# Mutating a nanobody against Arabidopsis FAD synthetase 1

The target is chloroplastic FAD synthetase 1 (RIBF1) from Arabidopsis thaliana, or a domain of it: AEGLSPVAGGIVALGKFDALHIGHRELAIQAARIGTPYLLSFVGLAEVLGWKPRAPIVAKCDRKRVLSSWASYCGNIAPVEFEIEFASVRHLNPQQFVEKLSRELRVCGVVAGENYRFGYRASGDASELVRLCKDFGISAYIINSVMDKNQVSVNTEEEDSKSKERGQVSSTRVRHALAAGDVRYVTELLGRPHRVISRTRTQDLTSKRGRISLQTSSLLNLPPGNGVYKACSLIVGDKHPISCKVIVDTSNLYIETEEERFHNSDESQEFQLLGIEFG

The starting binder is a nanobody of 122 residues: ELQLVESGGGLVQAGGSLTVSCAASGRTFSDYAMGWSRQAPGKERELVAGITSGGSTYYADTVKGRFTISRDNAKNTLYLQMNSLKPEDTAMYYCAAKPSYWYDLYDDYDYWGQGTQVTVSG

Computed backbone of the complex, before any changes:
Amino acid sequence: AEGLSPVAGGIVALGKFDALHIGHRELAIQAARIGTPYLLSFVGLAEVLGWKPRAPIVAKCDRKRVLSSWASYCGNIAPVEFEIEFASVRHLNPQQFVEKLSRELRVCGVVAGENYRFGYRASGDASELVRLCKDFGISAYIINSVMDKNQVSVNTEEEDSKSKERGQVSSTRVRHALAAGDVRYVTELLGRPHRVISRTRTQDLTSKRGRISLQTSSLLNLPPGNGVYKACSLIVGDKHPISCKVIVDTSNLYIETEEERFHNSDESQEFQLLGIEFG
Amino acid sequence: ELQLVESGGGLVQAGGSLTVSCAASGRTFSDYAMGWSRQAPGKERELVAGITSGGSTYYADTVKGRFTISRDNAKNTLYLQMNSLKPEDTAMYYCAAKPSYWYDLYDDYDYWGQGTQVTVSG
């Protein structure tokens, strides 16, 4: 074809990058040590497989900010996310997928975790990825799983004196920590504070007494569990973060600040994006 | 919507054997990668075994050689055969499922059962 694919000549990290947690970051770091780093993500899975959609851990509109923050780890080159429709690859066997990477996408290399599975019915594993990549002239690098290190919940009465390791960092672990309201632990797993994005009516941002009330239905990604979170930040547009307390319940999220007046975004827009950082 | 119900837990003496099972309903079972996780009191949940839709298996080092995961797609049932049980295997055992797709077997389980208790004495 006349044009090159967007990832041609690059090093593609393979995986499901829903949380962009520190394990995902490690794949990007290793890709960047080898060449131009990309993350290869699949889209359309729920539709193809007939699943009930789940709230994402990272809002789609916030993913570029997170990836840009990885530039300092990646030789000042922020990794770029490349999306493939899952329907277009769902039935490929492992060899056909690696052929697509080589011949259609023209990647130079791949990076994957040691537990990576691919191909129809997950029939390929990391060893097969390495073997097939060699056959097709692509470098393949298998990265050890990032382990959750010796961290103890601040509120537990019993210190974990017997176990110093909590297992593999994973999106499942992030979701469980969020549900428990353990935002400090979520920060450790993500390598950053968790940011929840709300699509908020502009008029609600000018409604003051130091309190904003949002419906959980306006959130674009997964909030922490019901509770009171005292060390939060409110982000409105490109302005400096505003310290706040956030109260989460089943139907609503309440943001309270010492400041009675918020600096408004462009008042000509009906809706604006509001960021809420926990911890 | 996929629903998972575990059964077969109980009390067993150290060195003994036990099989737990997980019945799935609501969606085609064969489309899913399945796994067993366990959680002991005061501990984090740990994936101990996984099986892809195509039948490939994974085991945590702590259970390798002692536990066997299997599936019967015609009956929509997942099994975990546990042999040479130790007191440290005492835990609530959860059946989990995720789409049979291209990702780490450790990550992103979407559906969970309520669990079945396994207690190993001695």
């Amino acid at each position: 074809a006349e044009g090159l694919s967007p990832v041609a000549g690059g090093i593609v990290a393979l995986g499901k990058f829903d949380a962009l947690h520190i394990g995902h970051r490690e794949l990007a770091i290793q890709a960047a040590r080898i060449g131009t780093p990309y993350l290869l993500s699949f889209v359309g899975l729920a539709e193809v497989l007939g699943w009930k959609p789940r709230a994402p851990i990272v809002a789609k509109c916030d993913r570029k900010r997170v990836l840009s923050s990885w530039a300092s780890y990646c030789g000042n080159i922020a990794p770029v996310e490349f999306e493939i429709e899952f329907a277009s690859v769902r039935h490929l066997n492992p060899q056909q997928f690696v052929e697509k990477l080589s011949r259609e996408l023209r990647v130079c290399g791949v990076v994957a975790g040691e537990n990576y599975r691919f191909g129809y019915r997950a029939s390929g594993d990391a060893s097969e990825l390495v073997r097939l990549c060699k056959d097709f002239g692509i470098s393949a690098y298998i990265i050890n799983s990032v382990m959750d290190k010796n961290q103890v919940s601040v509120n537990t009465e019993e210190e974990d004196s017997k176990s110093k390791e909590r297992g593999q960092v994973s999106s499942t672990r992030v979701r469980h920590a969020l549900a428990a309201g353990d935002v400090r632990y979520v920060t450790e797993l993500l390598g950053r504070p968790h940011r929840v994005i709300s699509r908020t009516r502009t008029q609600d941002l000018t409604s003051k007494r130091g309190r904003i009330s949002l419906q959980t239905s306006s959130l674009l990604n997964l909030p922490p569990g019901n509770g009171v979170y005292k060390a939060c930040s409110l982000i409105v547009g490109d302005k400096h973060p505003i310290s706040c307390k956030v109260i989460v319940d089943t139907s609503n999220l309440y943001i309270e600040t010492e400041e009675e007046r918020f600096h408004n975004s462009d008042e000509s827009q009906e809706f604006q994006l509001l960021g809420i950082e926990f911890g | 919507e996929l629903q998972l119900v575990e059964s077969g837990g109980g009390l067993v003496q150290a060195g003994g054997s036990l099989t737990v099972s997980c019945a799935a309903s609501g969606r085609t079972f064969s489309d899913y990668a399945m796994g067993w996780s366990r959680q002991a009191p005061g501990k984090e949940r740990e994936l101990v075994a996984g099986i892809t839709s195509g039948g490939s298996t994974y085991y945590a080092d702590t259970v390798k050689g002692r536990f066997t995961i299997s599936r019967d797609n015609a009956k929509n049932t997942l099994y975990l055969q546990m042999n040479s049980l130790k007191p440290e295997d005492t835990a609530m055992y959860y059946c989990a499922a995720k789409p049979s797709y291209w990702y780490d077997l450790y990550d992103d389980y979407d559906y969970w059962g309520q669990g079945t208790q396994v207690t190993v004495s001695g």

The site on the target includes a hydrophobic patch (F42, L45, F86, V89, F97), loops around N115–A122 and Q168–S170, and basic residues such as K16, R54, R117 and R121. The nanobody meets it mainly through CDR3, its third binding loop. Numbering is sequential along each chain and follows no antibody scheme. All structures and binding effects here are computed, and none is measured.

1. The binder's Y106, in CDR3, rests against the target's N115 and Q168. What happens to binding with Y106→P? It is predicted to go down, so the starting design stays. The variant cannot be placed reliably on the target, leaving no contacts to interpret. Proline removes the aromatic ring and restricts the backbone, and either change could unsettle the loop.

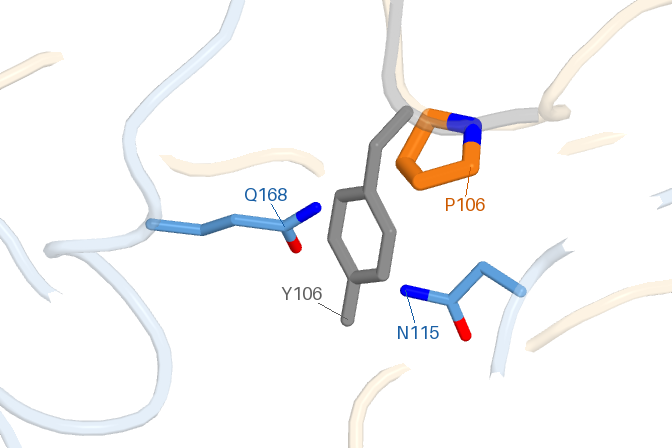
Y106→P is shown with the old side chain in gray, the new one in orange, and target residues N115 and Q168 in blue. In every panel, a dashed line is a polar contact in that particular model; the text goes by what most predictions agree on, which may be fewer bonds.

2. In CDR2, the backbone of S53 hydrogen-bonds to the target's R121, which G54 only grazes. Y106 still lies against target N115 and Q168. Does S53→D + G54→S + Y106→S help or harm predicted binding? Neither, really, and the mutations are dropped. D53 forms a salt bridge with R121, S54 stays marginal, and S106 hydrogen-bonds to Q168. The new polar contacts may just offset lost packing, including that of binder Y103 against target G15 and F42.

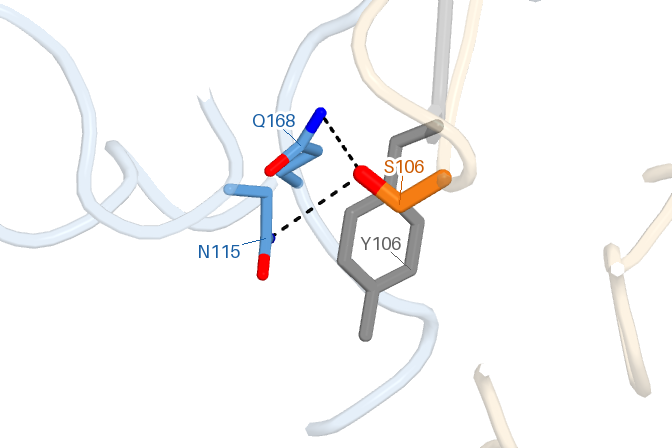
Y106→S is shown beside target residues N115 and Q168.

3. S30, in CDR1, has no lasting contact with the target, while Y106 leans on the target's N115 and Q168. Is S30→E + Y106→S bad news for binding? No, the prediction is about neutral, and the starting design remains. E30 gains a salt bridge to target R121 and a hydrogen bond to Y120, while S106 touches target E165 and hydrogen-bonds to Q168. Exposed salt bridges often yield little because water competes for both partners, which may apply here.

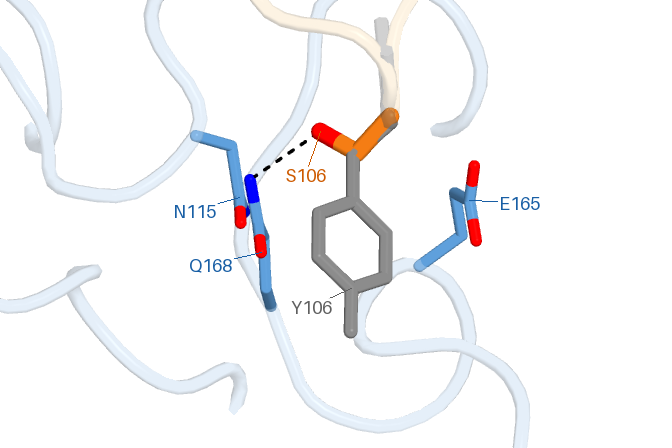
Y106→S is shown with target residues N115, E165 and Q168.

4. Binder S53 holds target R121 through its backbone, and Y106 contacts target N115 and Q168. After S53→Y + Y106→S, is the binder expected to attach better? Yes, slightly, and this becomes the best design so far. Y53 lies against R121, and S106 hydrogen-bonds to both N115 and Q168. A backbone hydrogen bond also appears between binder S100 and target A122. An aromatic ring suits the flat, charged end of arginine, but the small gain cannot be assigned to either mutation.

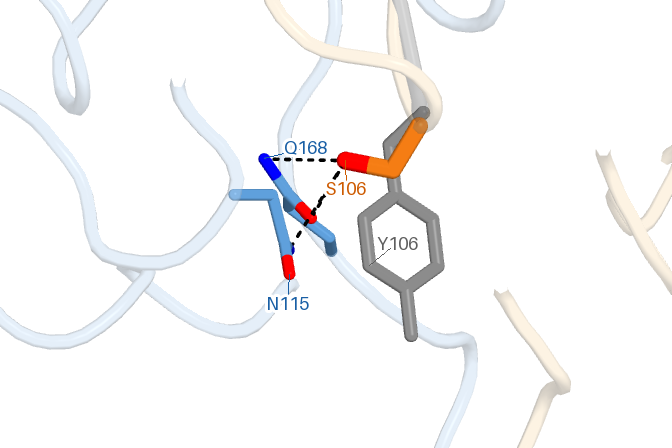
Y106→S is shown next to the target's N115 and Q168.

5. Y53 now rests on target R121, while K98, in CDR3, has no stable partner on the target. What happens to binding with Y53→S + K98→E? It is predicted to go up, and both mutations are carried forward. The restored S53 hydrogen-bonds to the backbone of R121, and E98 forms a salt bridge with target K16. Replacing a positive charge with a negative one near that lysine is a plausible cause, though this round does not separate the mutations.

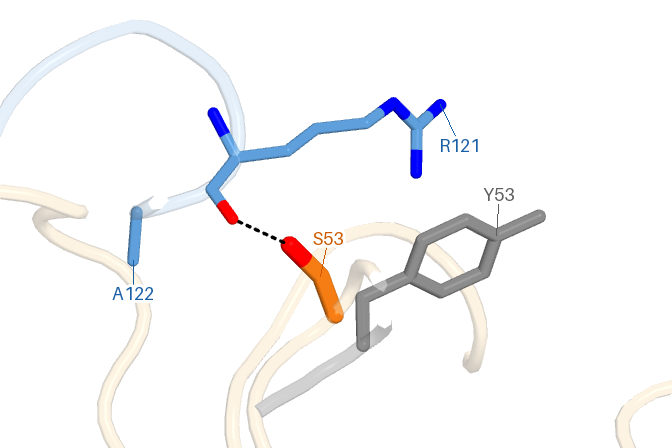
Y53→S is shown with target residues R121 and A122.

6. E98 pairs with target K16, and its neighbor P99 sits against target L49 and W51. Does E98→K + P99→L help or harm predicted binding? It harms it greatly, and the variant is set aside. K98 loses the salt bridge and only brushes W51, while L99 keeps proline's partners and adds target A46. The charge reversal, the loss of proline's stiffness, or both could be responsible.

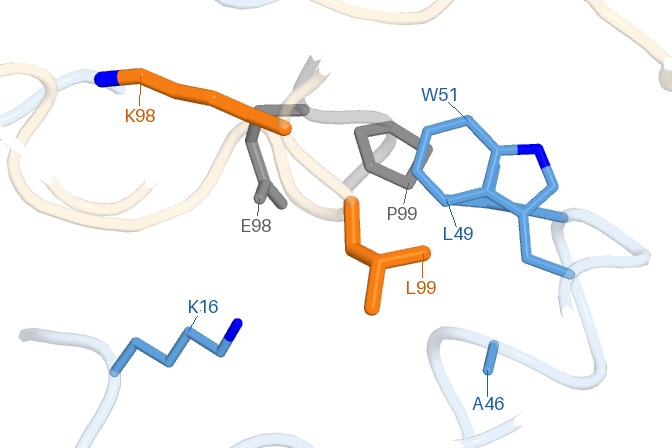
E98→K + P99→L is shown among target residues K16, A46, L49 and W51.

7. E98 has its salt bridge to target K16, and farther along CDR3 the backbone of Y109 hydrogen-bonds to target T172. Is E98→K + Y109→F bad news for binding? Yes, predicted binding suffers badly, and neither mutation is kept. No dependable arrangement of the complex emerges, so contacts cannot explain the drop. Losing the charge pair is one candidate, but the missing tyrosine hydroxyl may matter too.

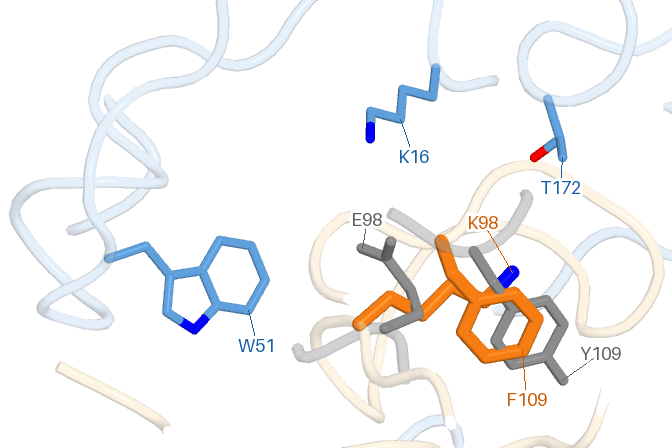
E98→K + Y109→F is shown with target residues K16, W51 and T172.

8. The binder's E98 offers its negative charge to the target's K16. After E98→R, is the binder expected to attach better? No, less well, so glutamate stays. R98 makes only a glancing contact with target W51. Other contacts shift: binder R27 loses target G50 and W51, and binder D31 pairs with target R90. This lone mutation shows that glutamate is preferred to arginine in this design, probably because it complements K16.

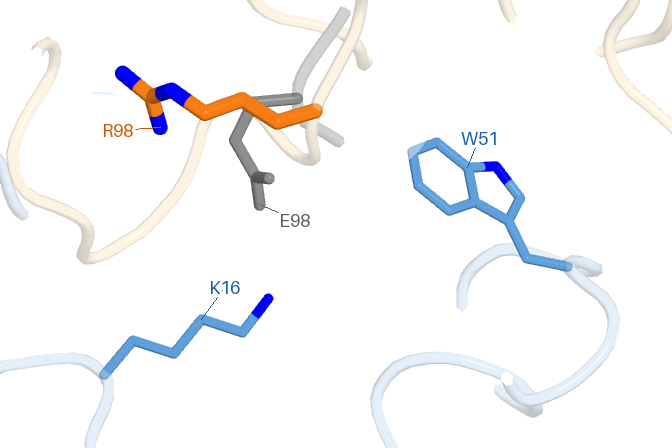
E98→R is shown beside target residues K16 and W51.

9. In the best design so far, E98 pairs with target K16, and Y101 in CDR3 lies along target Y120, R121 and A122. What happens to binding with E98→K + Y101→F? It is predicted to go down, and the pair is discarded. F101 keeps Y120 and reaches target F86, V89, R90 and G119, while K98 scarcely meets target W51. Phenylalanine suits these more hydrophobic surroundings, but any benefit may be outweighed by the lost salt bridge.

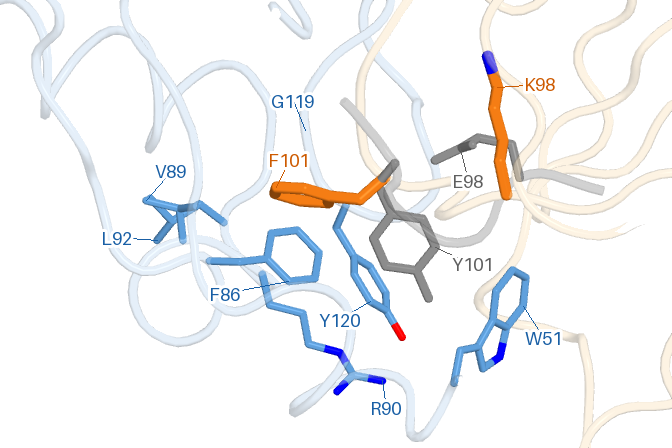
E98→K + Y101→F is shown with target residues including W51, F86, V89, R90 and Y120.

10. Within CDR3, S100 skims the target's K16, L45, L49 and F86, and Y101 lies along target Y120–A122. Y103 touches target R117 and A122, with a backbone hydrogen bond to R117, and S106 hydrogen-bonds to target N115 and Q168. Does S100→Y + Y101→E + Y103→S + S106→Y help or harm predicted binding? It helps, giving a new best design so far. Y100 nestles against target K16, F42, L45 and F86, and E101 touches A122. S103 meets K16 and keeps the backbone bond, while Y106 rests on N115. The ring at 100 may fill hydrophobic space that serine leaves open, and glutamate may suit the basic surroundings, but the credit belongs to the set.

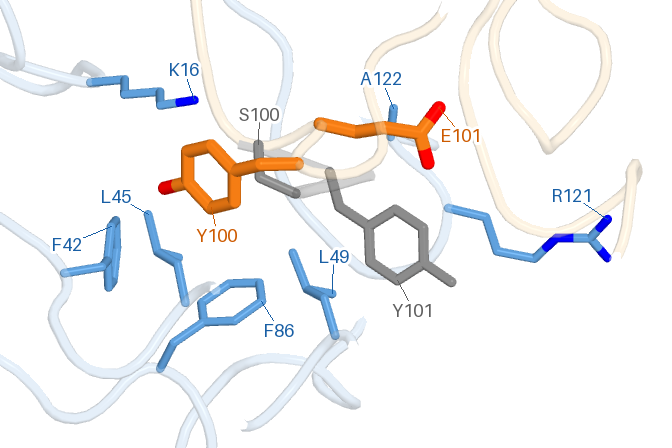
S100→Y + Y101→E is shown with target residues K16, F42, L45, L49, F86, R121 and A122.

11. The restored Y106 sits against the target's N115. Is Y106→S bad news for binding? Yes, predicted binding suffers, and tyrosine is retained. S106 hydrogen-bonds to target Q168, but binder D104 loses its own bond to that residue, and binder S56 loses its bond to target R117. In this version of the loop, the ring may help hold nearby contacts in place.

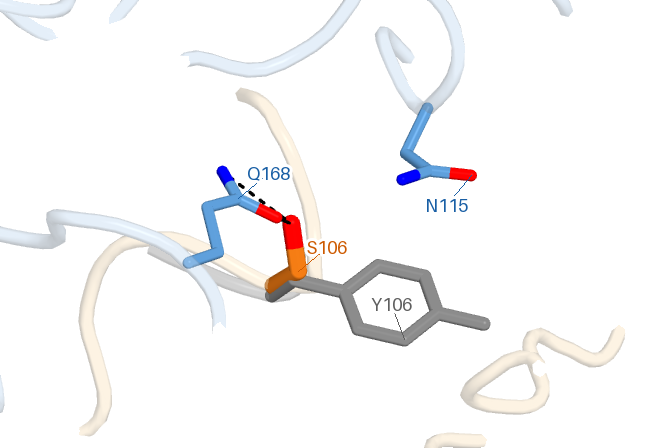
Y106→S is shown alongside target residues N115 and Q168.

12. Y100 contacts target K16, F42, L45 and F86, and Y106 contacts target N115. After Y100→S + Y106→S, is the binder expected to attach better? No, about as before, and the best design so far is unchanged. S100 keeps only L45, while S106 hydrogen-bonds to N115 and Q168. The contacts do not readily explain why removing both rings is tolerated when removing Y106 alone is not. The positions may influence each other through the loop's shape.

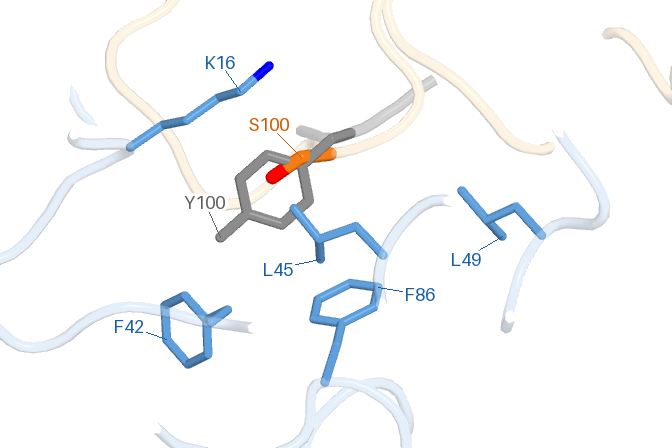
Y100→S is shown with target residues K16, F42, L45, L49 and F86.

13. The binder's E101 rests against the target's A122. What happens to binding with E101→Y? It is predicted to fall sharply, so E101 stays. Y101 makes a backbone hydrogen bond with target F118, while binder L2 and R27 lose their hold on target W51. Glutamate's modest contact does not account for so large an effect. Its charge may suit the nearby target arginines, or another ring between binder Y100 and W102 may crowd the loop.

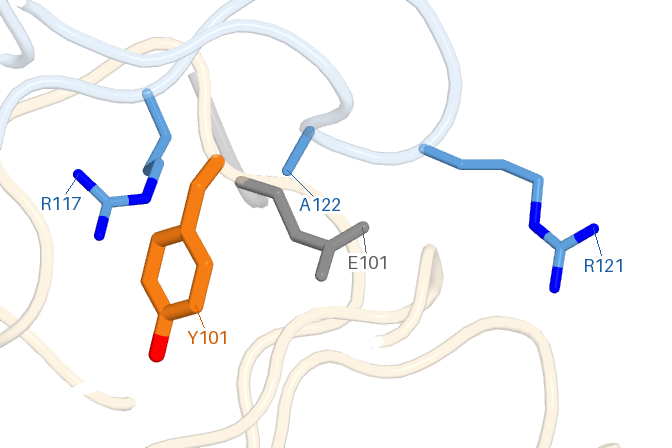
E101→Y is shown with target residues R117, R121 and A122.

14. In CDR3, E98 pairs with target K16, L105 leans on target R117, and D107 hydrogen-bonds to target H21, H24, S171 and T172. Does E98→K + L105→S + D107→E help or harm predicted binding? Neither, really, and the variant is not adopted. K98 has no lasting contact, and S105 only grazes target Q168 and S170. E107 gives up the histidines but hydrogen-bonds to S170, keeps a backbone bond to T172, and forms a salt bridge with target R173. That bridge might compensate for the one lost at K16.

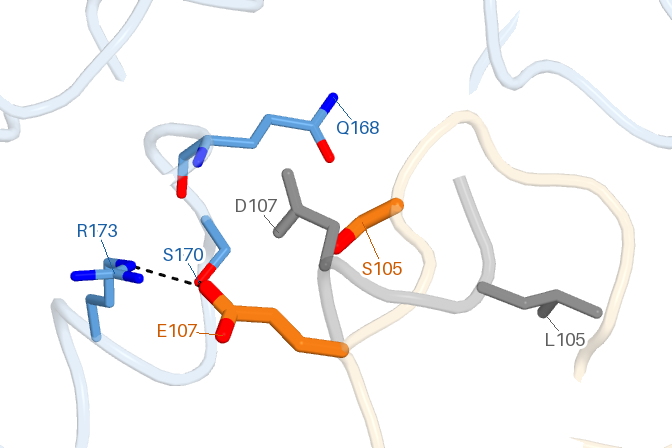
L105→S + D107→E is shown with target residues Q168, S170 and R173, with the old binder superimposed on the new pose.

The best design overall comes from round 10 and differs from the start by K98→E + S100→Y + Y101→E + Y103→S. It is predicted to bind far better than the starting nanobody, with moderate confidence in the modelled interface.

Its sequence is: ELQLVESGGGLVQAGGSLTVSCAASGRTFSDYAMGWSRQAPGKERELVAGITSGGSTYYADTVKGRFTISRDNAKNTLYLQMNSLKPEDTAMYYCAAEPYEWSDLYDDYDYWGQGTQVTVSG

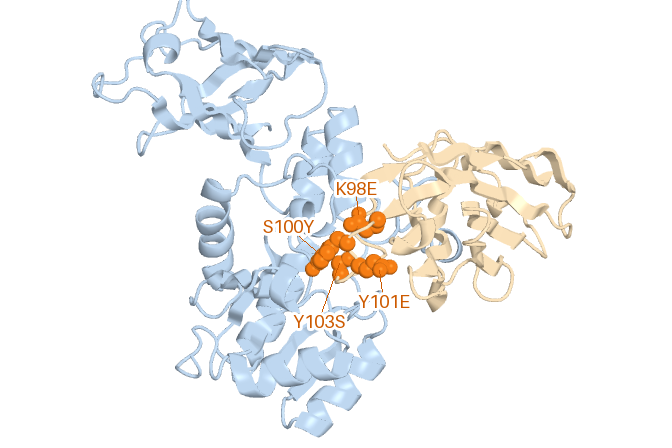
The final complex is shown with the target in pale blue, the binder in pale orange, and side chains that differ from the start as orange spheres.

The predictions favor a binder whose CDR3 combines acidic side chains with a few well-placed rings. Glutamate suits position 98, opposite target K16, and is strongly preferred to tyrosine at 101 in the final loop. Tyrosine at 106 beats serine when Y100 is present, although serines at both positions do about as well as the two tyrosines. Position 103 holds target R117 through its backbone and can be small.

Other binder positions carry the modelled interface without being tested individually. The large aromatic W102 sits in the hydrophobic patch, D107 hydrogen-bonds to target H21, H24 and S171, and the acidic D108 and D110 pair with target R54.

The predictions generally disfavor a positive charge at binder position 98, though one combination tolerates it, and they disfavor proline at 106. Variants that add salt bridges to target R121 bring no clear gain, so a new contact is best judged together with what the rest of the interface gives up.